Client: The target is a metallopeptidase from Actinomycetes, or possibly one domain of it. Its sequence is: MNFPSFDWFSQHCLEPRGQQFAVLPEEQNSDYESGIVDINGEHWRIRTARITPTKAGAFVAVWRRNADGETEPFPADEAVSGLMVFVVDGHRRGCFRFTSERLAELGITRGNRSPGKRGFRLYPSWCEDLNPTAARAQAAQASSFSVLNANGAA

The starting design is a 68-residue minibinder: DDDEEVVLRNKETGEERRYTKDNSSFGSSSPSSVTPFDDAEDILEFILSVLRSQGPESKYNVPKERRQ

Predicted starting complex, target first:
Amino acid sequence: MNFPSFDWFSQHCLEPRGQQFAVLPEEQNSDYESGIVDINGEHWRIRTARITPTKAGAFVAVWRRNADGETEPFPADEAVSGLMVFVVDGHRRGCFRFTSERLAELGITRGNRSPGKRGFRLYPSWCEDLNPTAARAQAAQASSFSVLNANGAA
Amino acid sequence: DDDEEVVLRNKETGEERRYTKDNSSFGSSSPSSVTPFDDAEDILEFILSVLRSQGPESKYNVPKERRQ
Repeated sequence: MNFPSFDWFSQHCLEPRGQQFAVLPEEQNSDYESGIVDINGEHWRIRTARITPTKAGAFVAVWRRNADGETEPFPADEAVSGLMVFVVDGHRRGCFRFTSERLAELGITRGNRSPGKRGFRLYPSWCEDLNPTAARAQAAQASSFSVLNANGAA
Repeated sequence: DDDEEVVLRNKETGEERRYTKDNSSFGSSSPSSVTPFDDAEDILEFILSVLRSQGPESKYNVPKERRQ
């Protein structure tokens, strides 16, 4: 399994800063470059979101199978630092870095605050003219988003 | 197109299942416990993620979207 987005990120953002990393693939959600990365002892789930033809933003799947084989959201109490989602849109690159607390606040992970989501849509800062619902989502996501370029994170 | 939907057809039986943004039960036996998706485009992306996790020979085809 290949990780083009994480490889780009590690090459331009981690290696120049001397950060150590390792990637373990996840089979679930493989269309989304799914894995767990260790970055300096912190464990992050990674995905690359998919651009779709008729909507702004990008979609990401964030589900696992339970013991019965059914899909379910990830639990809020999982022992990871959070979720990193890469978005590549033409020549633009960005990364959403959601801490575990932020995921729970946004209702993505399952716990006391929310049943969770098995997928959701991301709106990078470069998305303009969004309808009100999408604009609210973009605003809620903005603190977790960074534009990436060849000279490092913007 | 107020009521977009995704239609899955079982290759073996011909049975069809229909999903809208308010009914995203695919892959779950407890559909009322899951958060709805925004629209049919997101439902389709989710469904494709599940079907592809089962390998290249899924029981279901994704036919053309139906419109009202």

How does it sit on the target?

Consultant: All the structures and changes in binding here are computed, and none is measured. The binder uses a long loop and its first helix. The loop runs past the target's E70, T71 and R118, largely through backbone hydrogen bonds. Near the start of the helix, the binder's D39, D42 and E45 form salt bridges with the target's K55, R121 and R50. The binder's F37, F46 and V50 lie on a strand surface that includes the target's F59 and W63.

Client: The first variant changes the binder's S to E at position 29, F to G at 37, D to I at 39 and L to M at 48. On the target, serine hydrogen-bonds to E70, phenylalanine rests on F59 and G119, aspartate pairs with K55, and leucine grazes D31. What happens?

Consultant: The modelled interface deteriorates, and the binder has no dependable placement. Losing a ring and a salt bridge while putting an acid beside the target's E70 could all hurt, but the effects can't be separated.

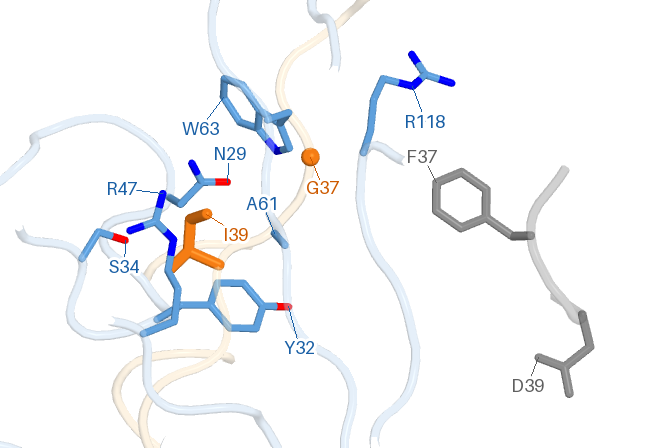
F to G at 37 and D to I at 39, overlaid on the earlier pose, with old side chains gray, new ones orange and target residues, including Y32, W63 and R118, blue. In every panel, a dashed line is a polar contact in that particular model; only those that persist from model to model count as bonds in the text.

Client: What about G to A at position 27 alone? The glycine shares a backbone hydrogen bond with the target's T71.

Consultant: Predicted binding is about the same, so the starting design stays the running best. Alanine trades that bond for contact with the target's E70 and T71. The binder's S29 loses a hydrogen bond to E70, while its T35 gains a backbone one with the target's G116. Gains and losses seem to cancel.

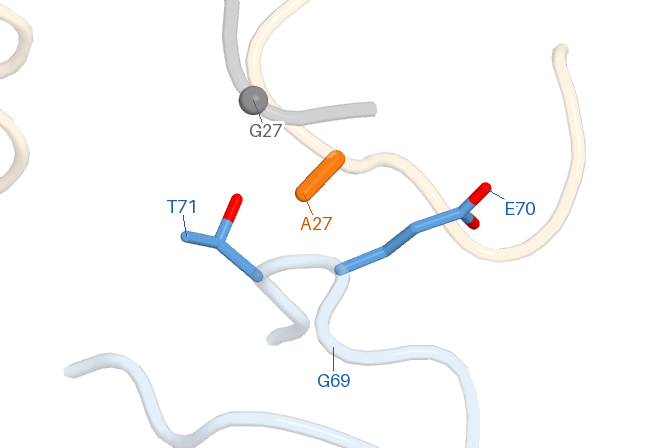
G to A at 27, with the target's G69, E70 and T71.

Client: Take F to M at position 26, S to G at 29, L to M at 48 and S to T at 49. On the target, these old residues respectively bond through the backbone to R118, bond to E70, brush D31 and hydrogen-bond to W63.

Consultant: This is a poorer predicted binder, with an uncertain pose. Glycine may loosen the loop, and branched threonine suits a helix poorly, though neither is isolated.

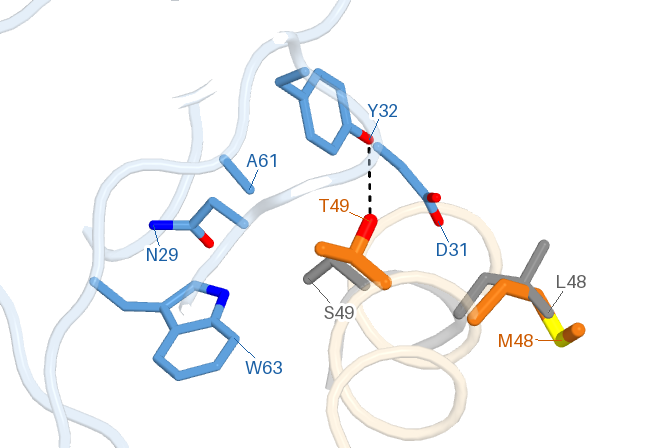
S to T at 49 and L to M at 48, with the target's D31, Y32 and W63.

Client: And G to N at position 27, E to L at 41, F to N at 46 and R to Y at 52? On the target, glycine bonds to T71, glutamate hydrogen-bonds to T52 and T54, phenylalanine lies against F59, W63 and R118, and arginine pairs with D31.

Consultant: The modelled interface deteriorates, leaving no reliable pose. Leucine can't make the glutamate's hydrogen bonds, and asparagine offers an aromatic patch little, so there are several plausible causes.

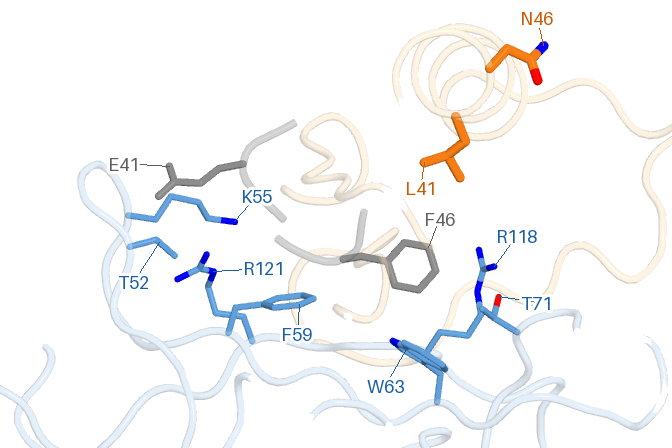
E to L at 41 and F to N at 46, overlaid on the earlier pose, with the target's T52, F59 and W63.

Client: Next come E to P at position 41, E to M at 45, V to I at 50 and R to F at 52. On the target, the first glutamate bonds to T52 and T54, the second pairs with R50, valine touches W63 and T71, and arginine pairs with D31.

Consultant: The result is a poorer predicted binder that can't be placed with confidence. Charged partners give way to nonpolar ones, which probably suits these polar target residues badly.

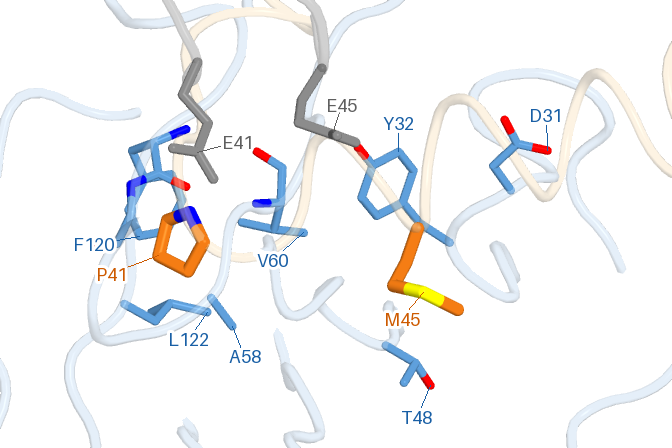
E to P at 41 and E to M at 45, overlaid on the earlier pose, with the target's Y32, A58 and R121.

Client: How about F to L at position 26, E to I at 41, S to P at 49 and R to D at 52? Their present partners on the target are R118, the T52 to K55 loop, W63 and D31, respectively.

Consultant: The modelled interface deteriorates, and the pose is unresolved. Proline could kink the helix and aspartate could repel the target's D31, but no single substitution can be blamed.

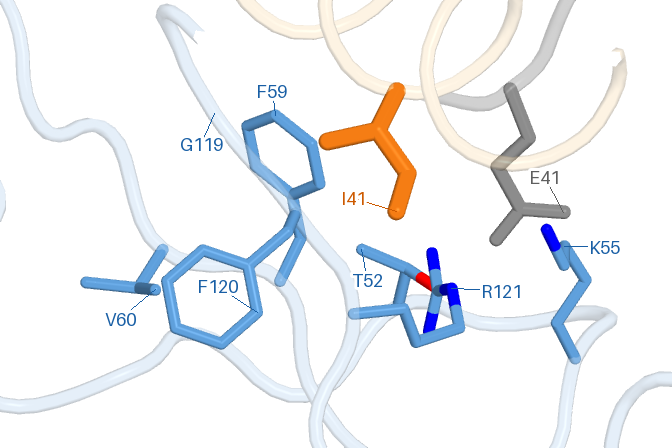
E to I at 41, overlaid on the earlier pose, with the target's T52, K55 and F59.

Client: Consider D to E at position 38. This loop aspartate only just reaches the target's K55 and Y123.

Consultant: The modelled interface improves, and this variant becomes the running best. Glutamate forms a salt bridge with the target's K55 and a hydrogen bond to Y123. The extra methylene apparently carries the same charge far enough to engage both.

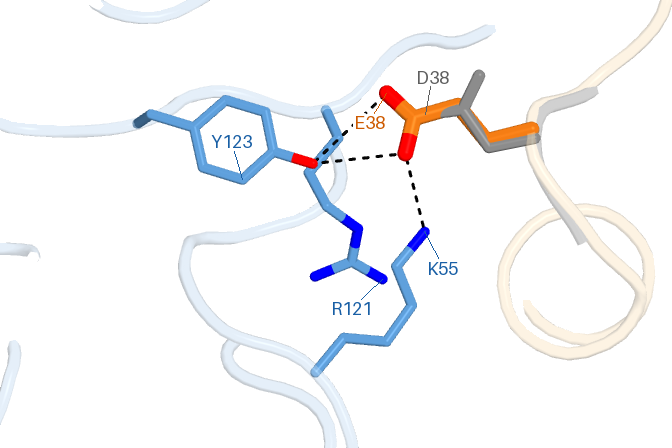
D to E at 38, with the target's K55, R121 and Y123.

Client: On that design come L to V at position 8, R to Q at 17, S to T at 28 and K to R at 64. The serine skims the target's E70, T71 and R118, while the others sit in binder strands without lasting target contact.

Consultant: It is a better predicted binder, and all four carry forward in the running best. Threonine skims the same residues and the rest still make no lasting contact, so the contacts don't explain the gain.

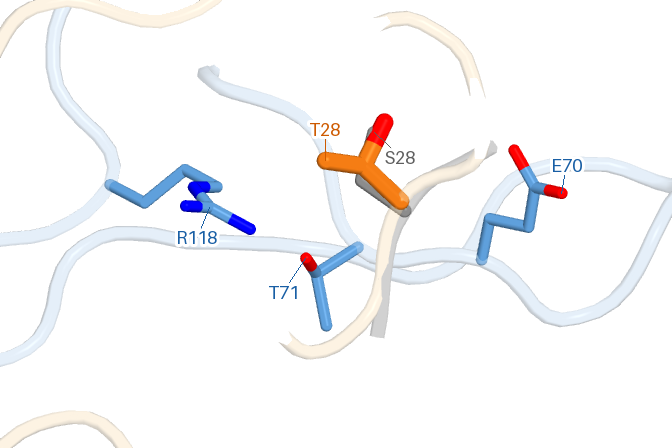
S to T at 28, with the target's E70, T71 and R118.

Client: Now E to Y at position 38, E to S at 41 and R to K at 52. On the target, the first holds K55 and Y123, the second bonds to T52 and T54, and the third pairs with D31.

Consultant: Together they make a poorer predicted binder. Tyrosine lies against the target's T133 instead, and serine only brushes K55 and R121. Lysine keeps the D31 salt bridge, so the lost glutamates are the likelier cause.

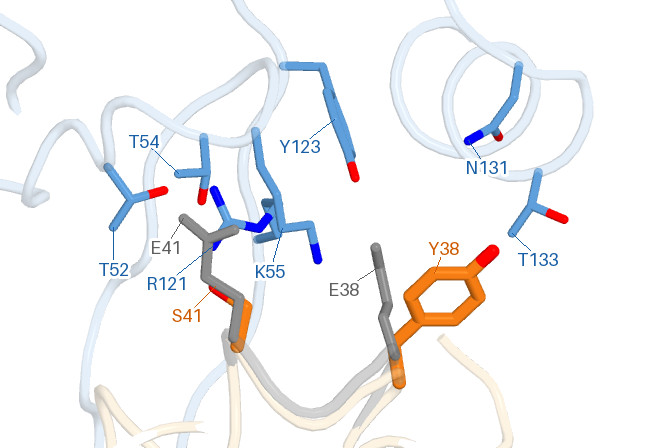
E to S at 41 and E to Y at 38, with the target's T52, T54, K55, Y123 and T133.

Client: What of S to V at position 24? The serine's backbone hydrogen-bonds to the target's R118.

Consultant: The modelled interface deteriorates. Valine keeps that bond, but the binder's S29 loses its backbone bond to the target's E70. A small shift of the loop may be responsible.

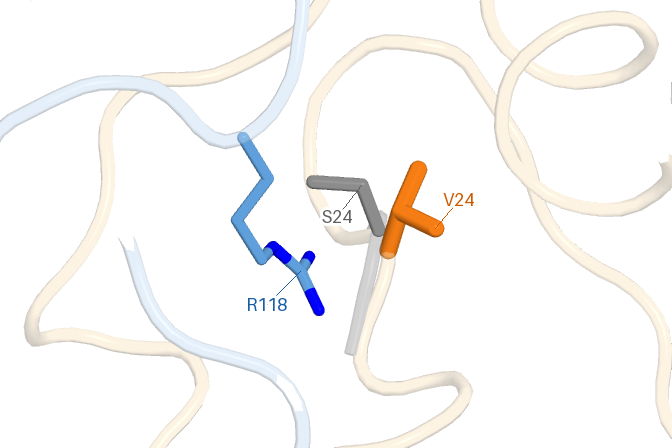
S to V at 24, with the target's R118.

Client: And D to G at position 39, where the aspartate leans on the target's K55 and forms a salt bridge with it?

Consultant: That gives a far poorer predicted binder, with no trustworthy pose. Glycine removes the charge and adds flexibility just before the helix, and either could matter. Evidently the neighbouring acids don't compensate.

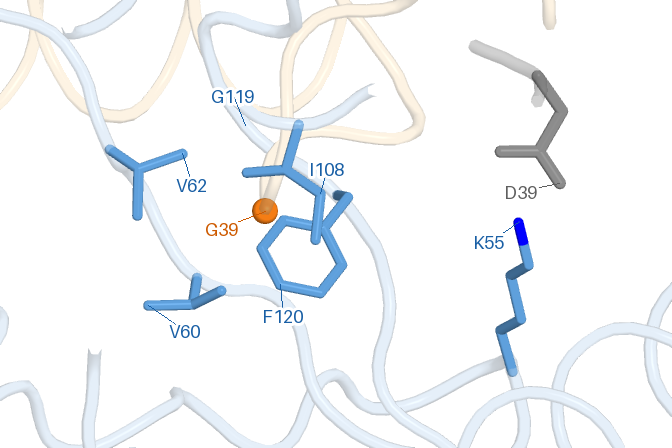
D to G at 39, overlaid on the earlier pose, with the target's K55, G119 and F120.

Client: Suppose we take E to R at position 45. The glutamate pairs with the target's R50 and rests on T52 and F59.

Consultant: The modelled interface deteriorates sharply, and the placement becomes uncertain. Arginine would put a positive charge beside the target's R50, probably turning attraction into repulsion.

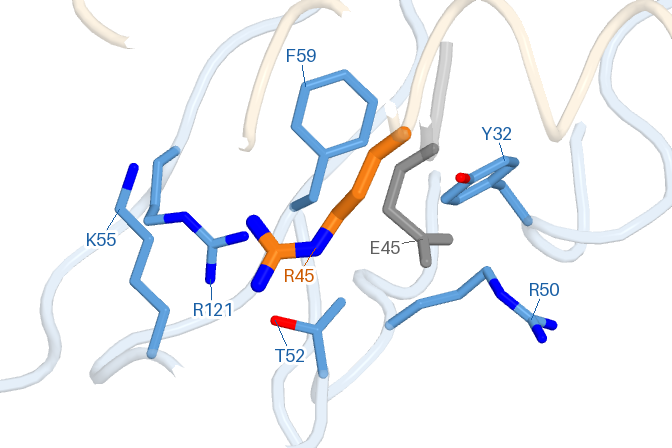
E to R at 45, overlaid on the earlier pose, with the target's R50, T52 and F59.

Client: What about E to L at position 45, replacing that same partner of the target's R50?

Consultant: It is a poorer predicted binder, though less so than with arginine. Leucine keeps contact with the target's F59 but loses R50 and T52. The binder's E41 gains a salt bridge to the target's R121 but stops resting on T54, and the binder's F46 leaves F59. This suggests the site wants a negative charge as well as a carbon chain.

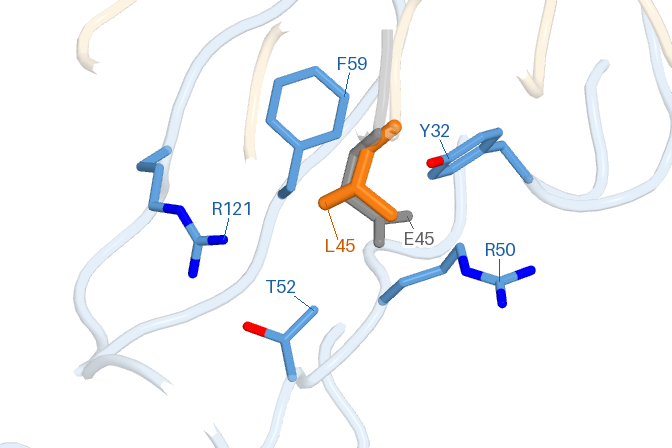
E to L at 45, with the target's R50, T52 and F59.

Client: Another variant has E to S at position 41, F to W at 46, S to I at 53 and Q to R at 54. On the target, glutamate bonds to T52 and T54, phenylalanine meets F59, W63, T71 and R118, serine touches W63 and bonds to R65, and glutamine grazes R65.

Consultant: The modelled interface deteriorates greatly, and no pose is convincing. Lost hydrogen bonds, a bulkier ring and a positive charge near the target's R65 may each contribute.

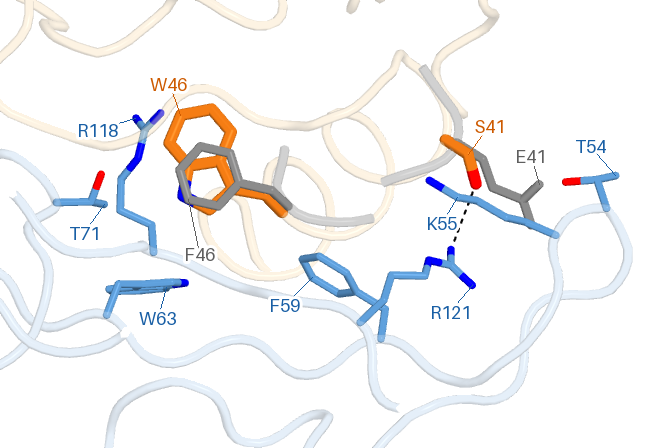
F to W at 46 and E to S at 41, with the target's T54, F59, W63 and R118.

Client: Then E to A at position 38, D to G at 39 and E to M at 45? The first two pair with the target's K55, and the third with its R50.

Consultant: This is a much poorer predicted binder, without a settled pose. Glycine at 39 causes a large loss alone, so we learn little about the other two.

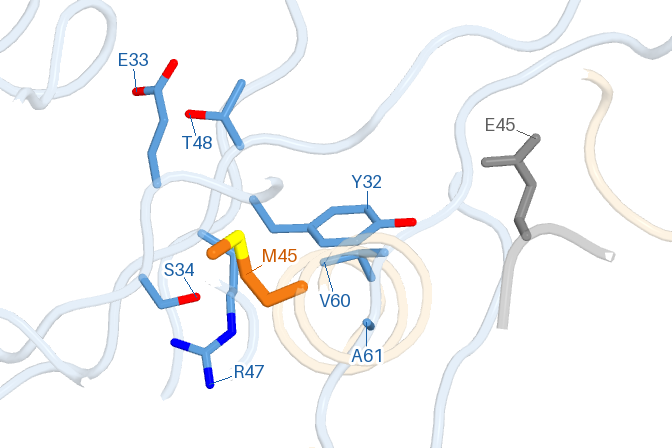
E to M at 45, overlaid on the earlier pose, with the target's Y32, R47 and V60.

Client: How about E to K at position 38, F to W at 46 and S to A at 53? On the target, glutamate holds K55 and Y123, phenylalanine sits against F59 and W63, and serine bonds to R65.

Consultant: The modelled interface deteriorates severely, and the binder's position is unclear. Lysine would probably repel the target's K55. Tryptophan may crowd its site, but it never appears alone.

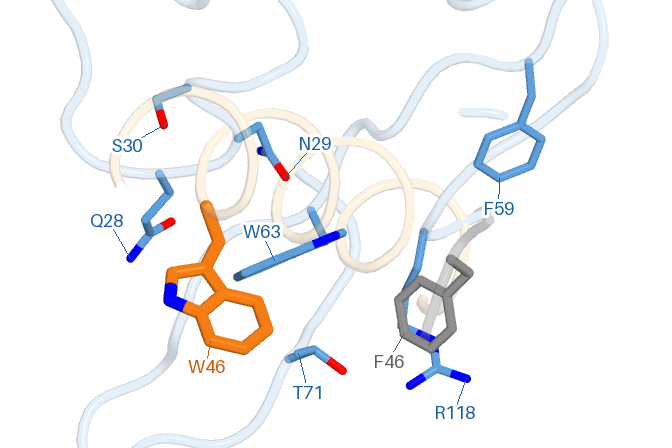
F to W at 46, overlaid on the earlier pose, with the target's F59, W63, T71 and R118.

Client: Take S to V at position 24, now with N to E at 61 and P to R at 63. The serine's backbone bonds to the target's R118, and the other two lie in the binder's third strand with no persistent target contact.

Consultant: The modelled interface improves, and all three join the running best. Valine keeps the backbone bond, and the other two still make no persistent contact. The binder's E41 gains a hydrogen bond to the backbone of the target's K55, while the binder's F46 loses touch with T71. Since valine alone is unfavorable, the strand substitutions seem to make the difference, perhaps by altering the binder's own fold.

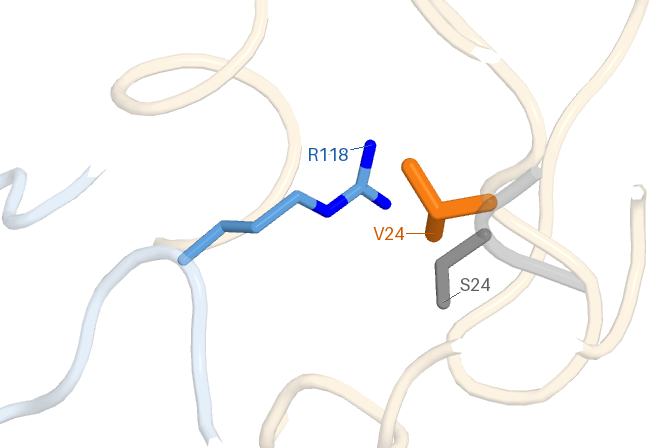
S to V at 24, with the target's R118.

Client: What about F to L at position 37, D to S at 42 and E to P at 45? On the target, phenylalanine lies on F59 and G119, aspartate pairs with K55 and R121, and glutamate pairs with R50.

Consultant: A far poorer predicted binder results, with no dependable pose. All three old residues touch the target's F59, so the variant probably disturbs that packing along with the salt bridges, and proline may distort the helix.

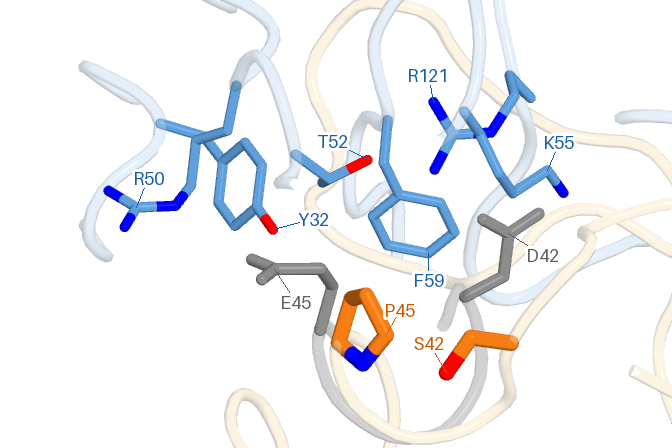
E to P at 45 and D to S at 42, overlaid on the earlier pose, with the target's R50, K55, F59 and R121.

Client: And E to P at position 41 alone? The glutamate lies along the target's loop from T52 to K55, hydrogen-bonding to side chains and backbone.

Consultant: The modelled interface deteriorates steeply, and the pose can't be trusted. Proline is often tolerated at the start of a helix, so the lost hydrogen bonds are the likelier reason. Every other variant replacing this glutamate also falls behind.

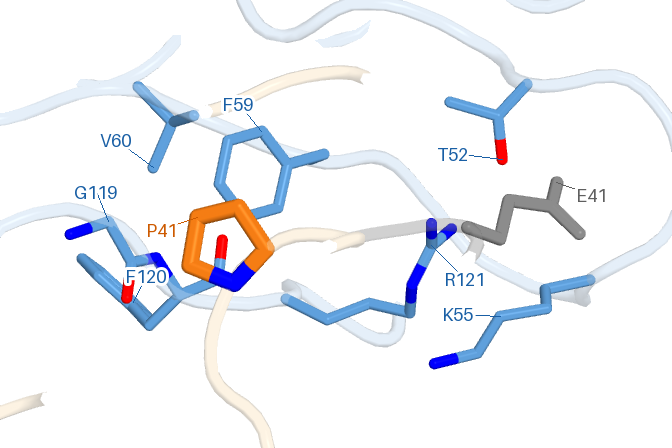
E to P at 41, overlaid on the earlier pose, with the target's T52, K55 and F59.

Client: Which design is best overall?

Consultant: The one carrying L to V at position 8, R to Q at 17, S to V at 24, S to T at 28, D to E at 38, N to E at 61, P to R at 63 and K to R at 64. It is a far better predicted binder than the start, with a confidently modelled interface: DDDEEVVVRNKETGEEQRYTKDNVSFGTSSPSSVTPFEDAEDILEFILSVLRSQGPESKYEVRRERRQ

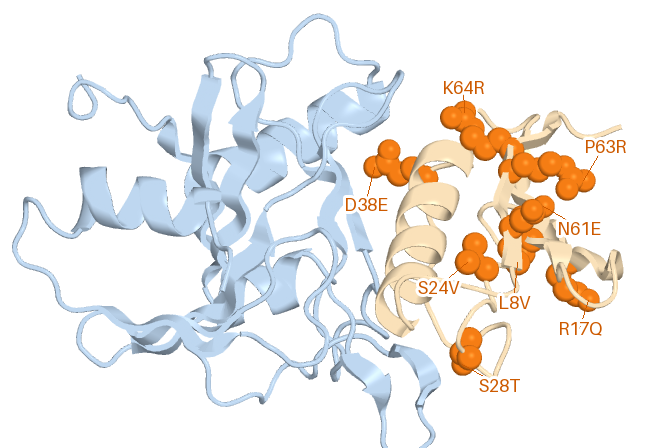
The whole final complex, with the target pale blue, the binder pale orange and side chains that differ from the start as orange spheres.

Client: So what does this target want from a binder?

Consultant: The predictions favor acids facing the target's R50, K55 and R121. Single substitutions support glutamate at binder position 38 to reach K55 and Y123, aspartate at 39 for K55, glutamate at 41 for the T52 to K55 loop, and glutamate at 45 for R50. The binder's D42 adds salt bridges, though it is never changed alone.

On weaker evidence, from contacts and combined substitutions, they favor keeping the binder's F37, F46 and V50 on the surface around the target's F59 and W63. The same goes for serines at binder positions 29, 49 and 53, a positive side chain at 52 for the target's D31, and loop backbone bonds to the target's E70, T71 and R118. They disfavor glycine at 39, proline at 41, and leucine or especially arginine at 45. More broadly, they argue against removing or reversing the negative charges at the start of the helix.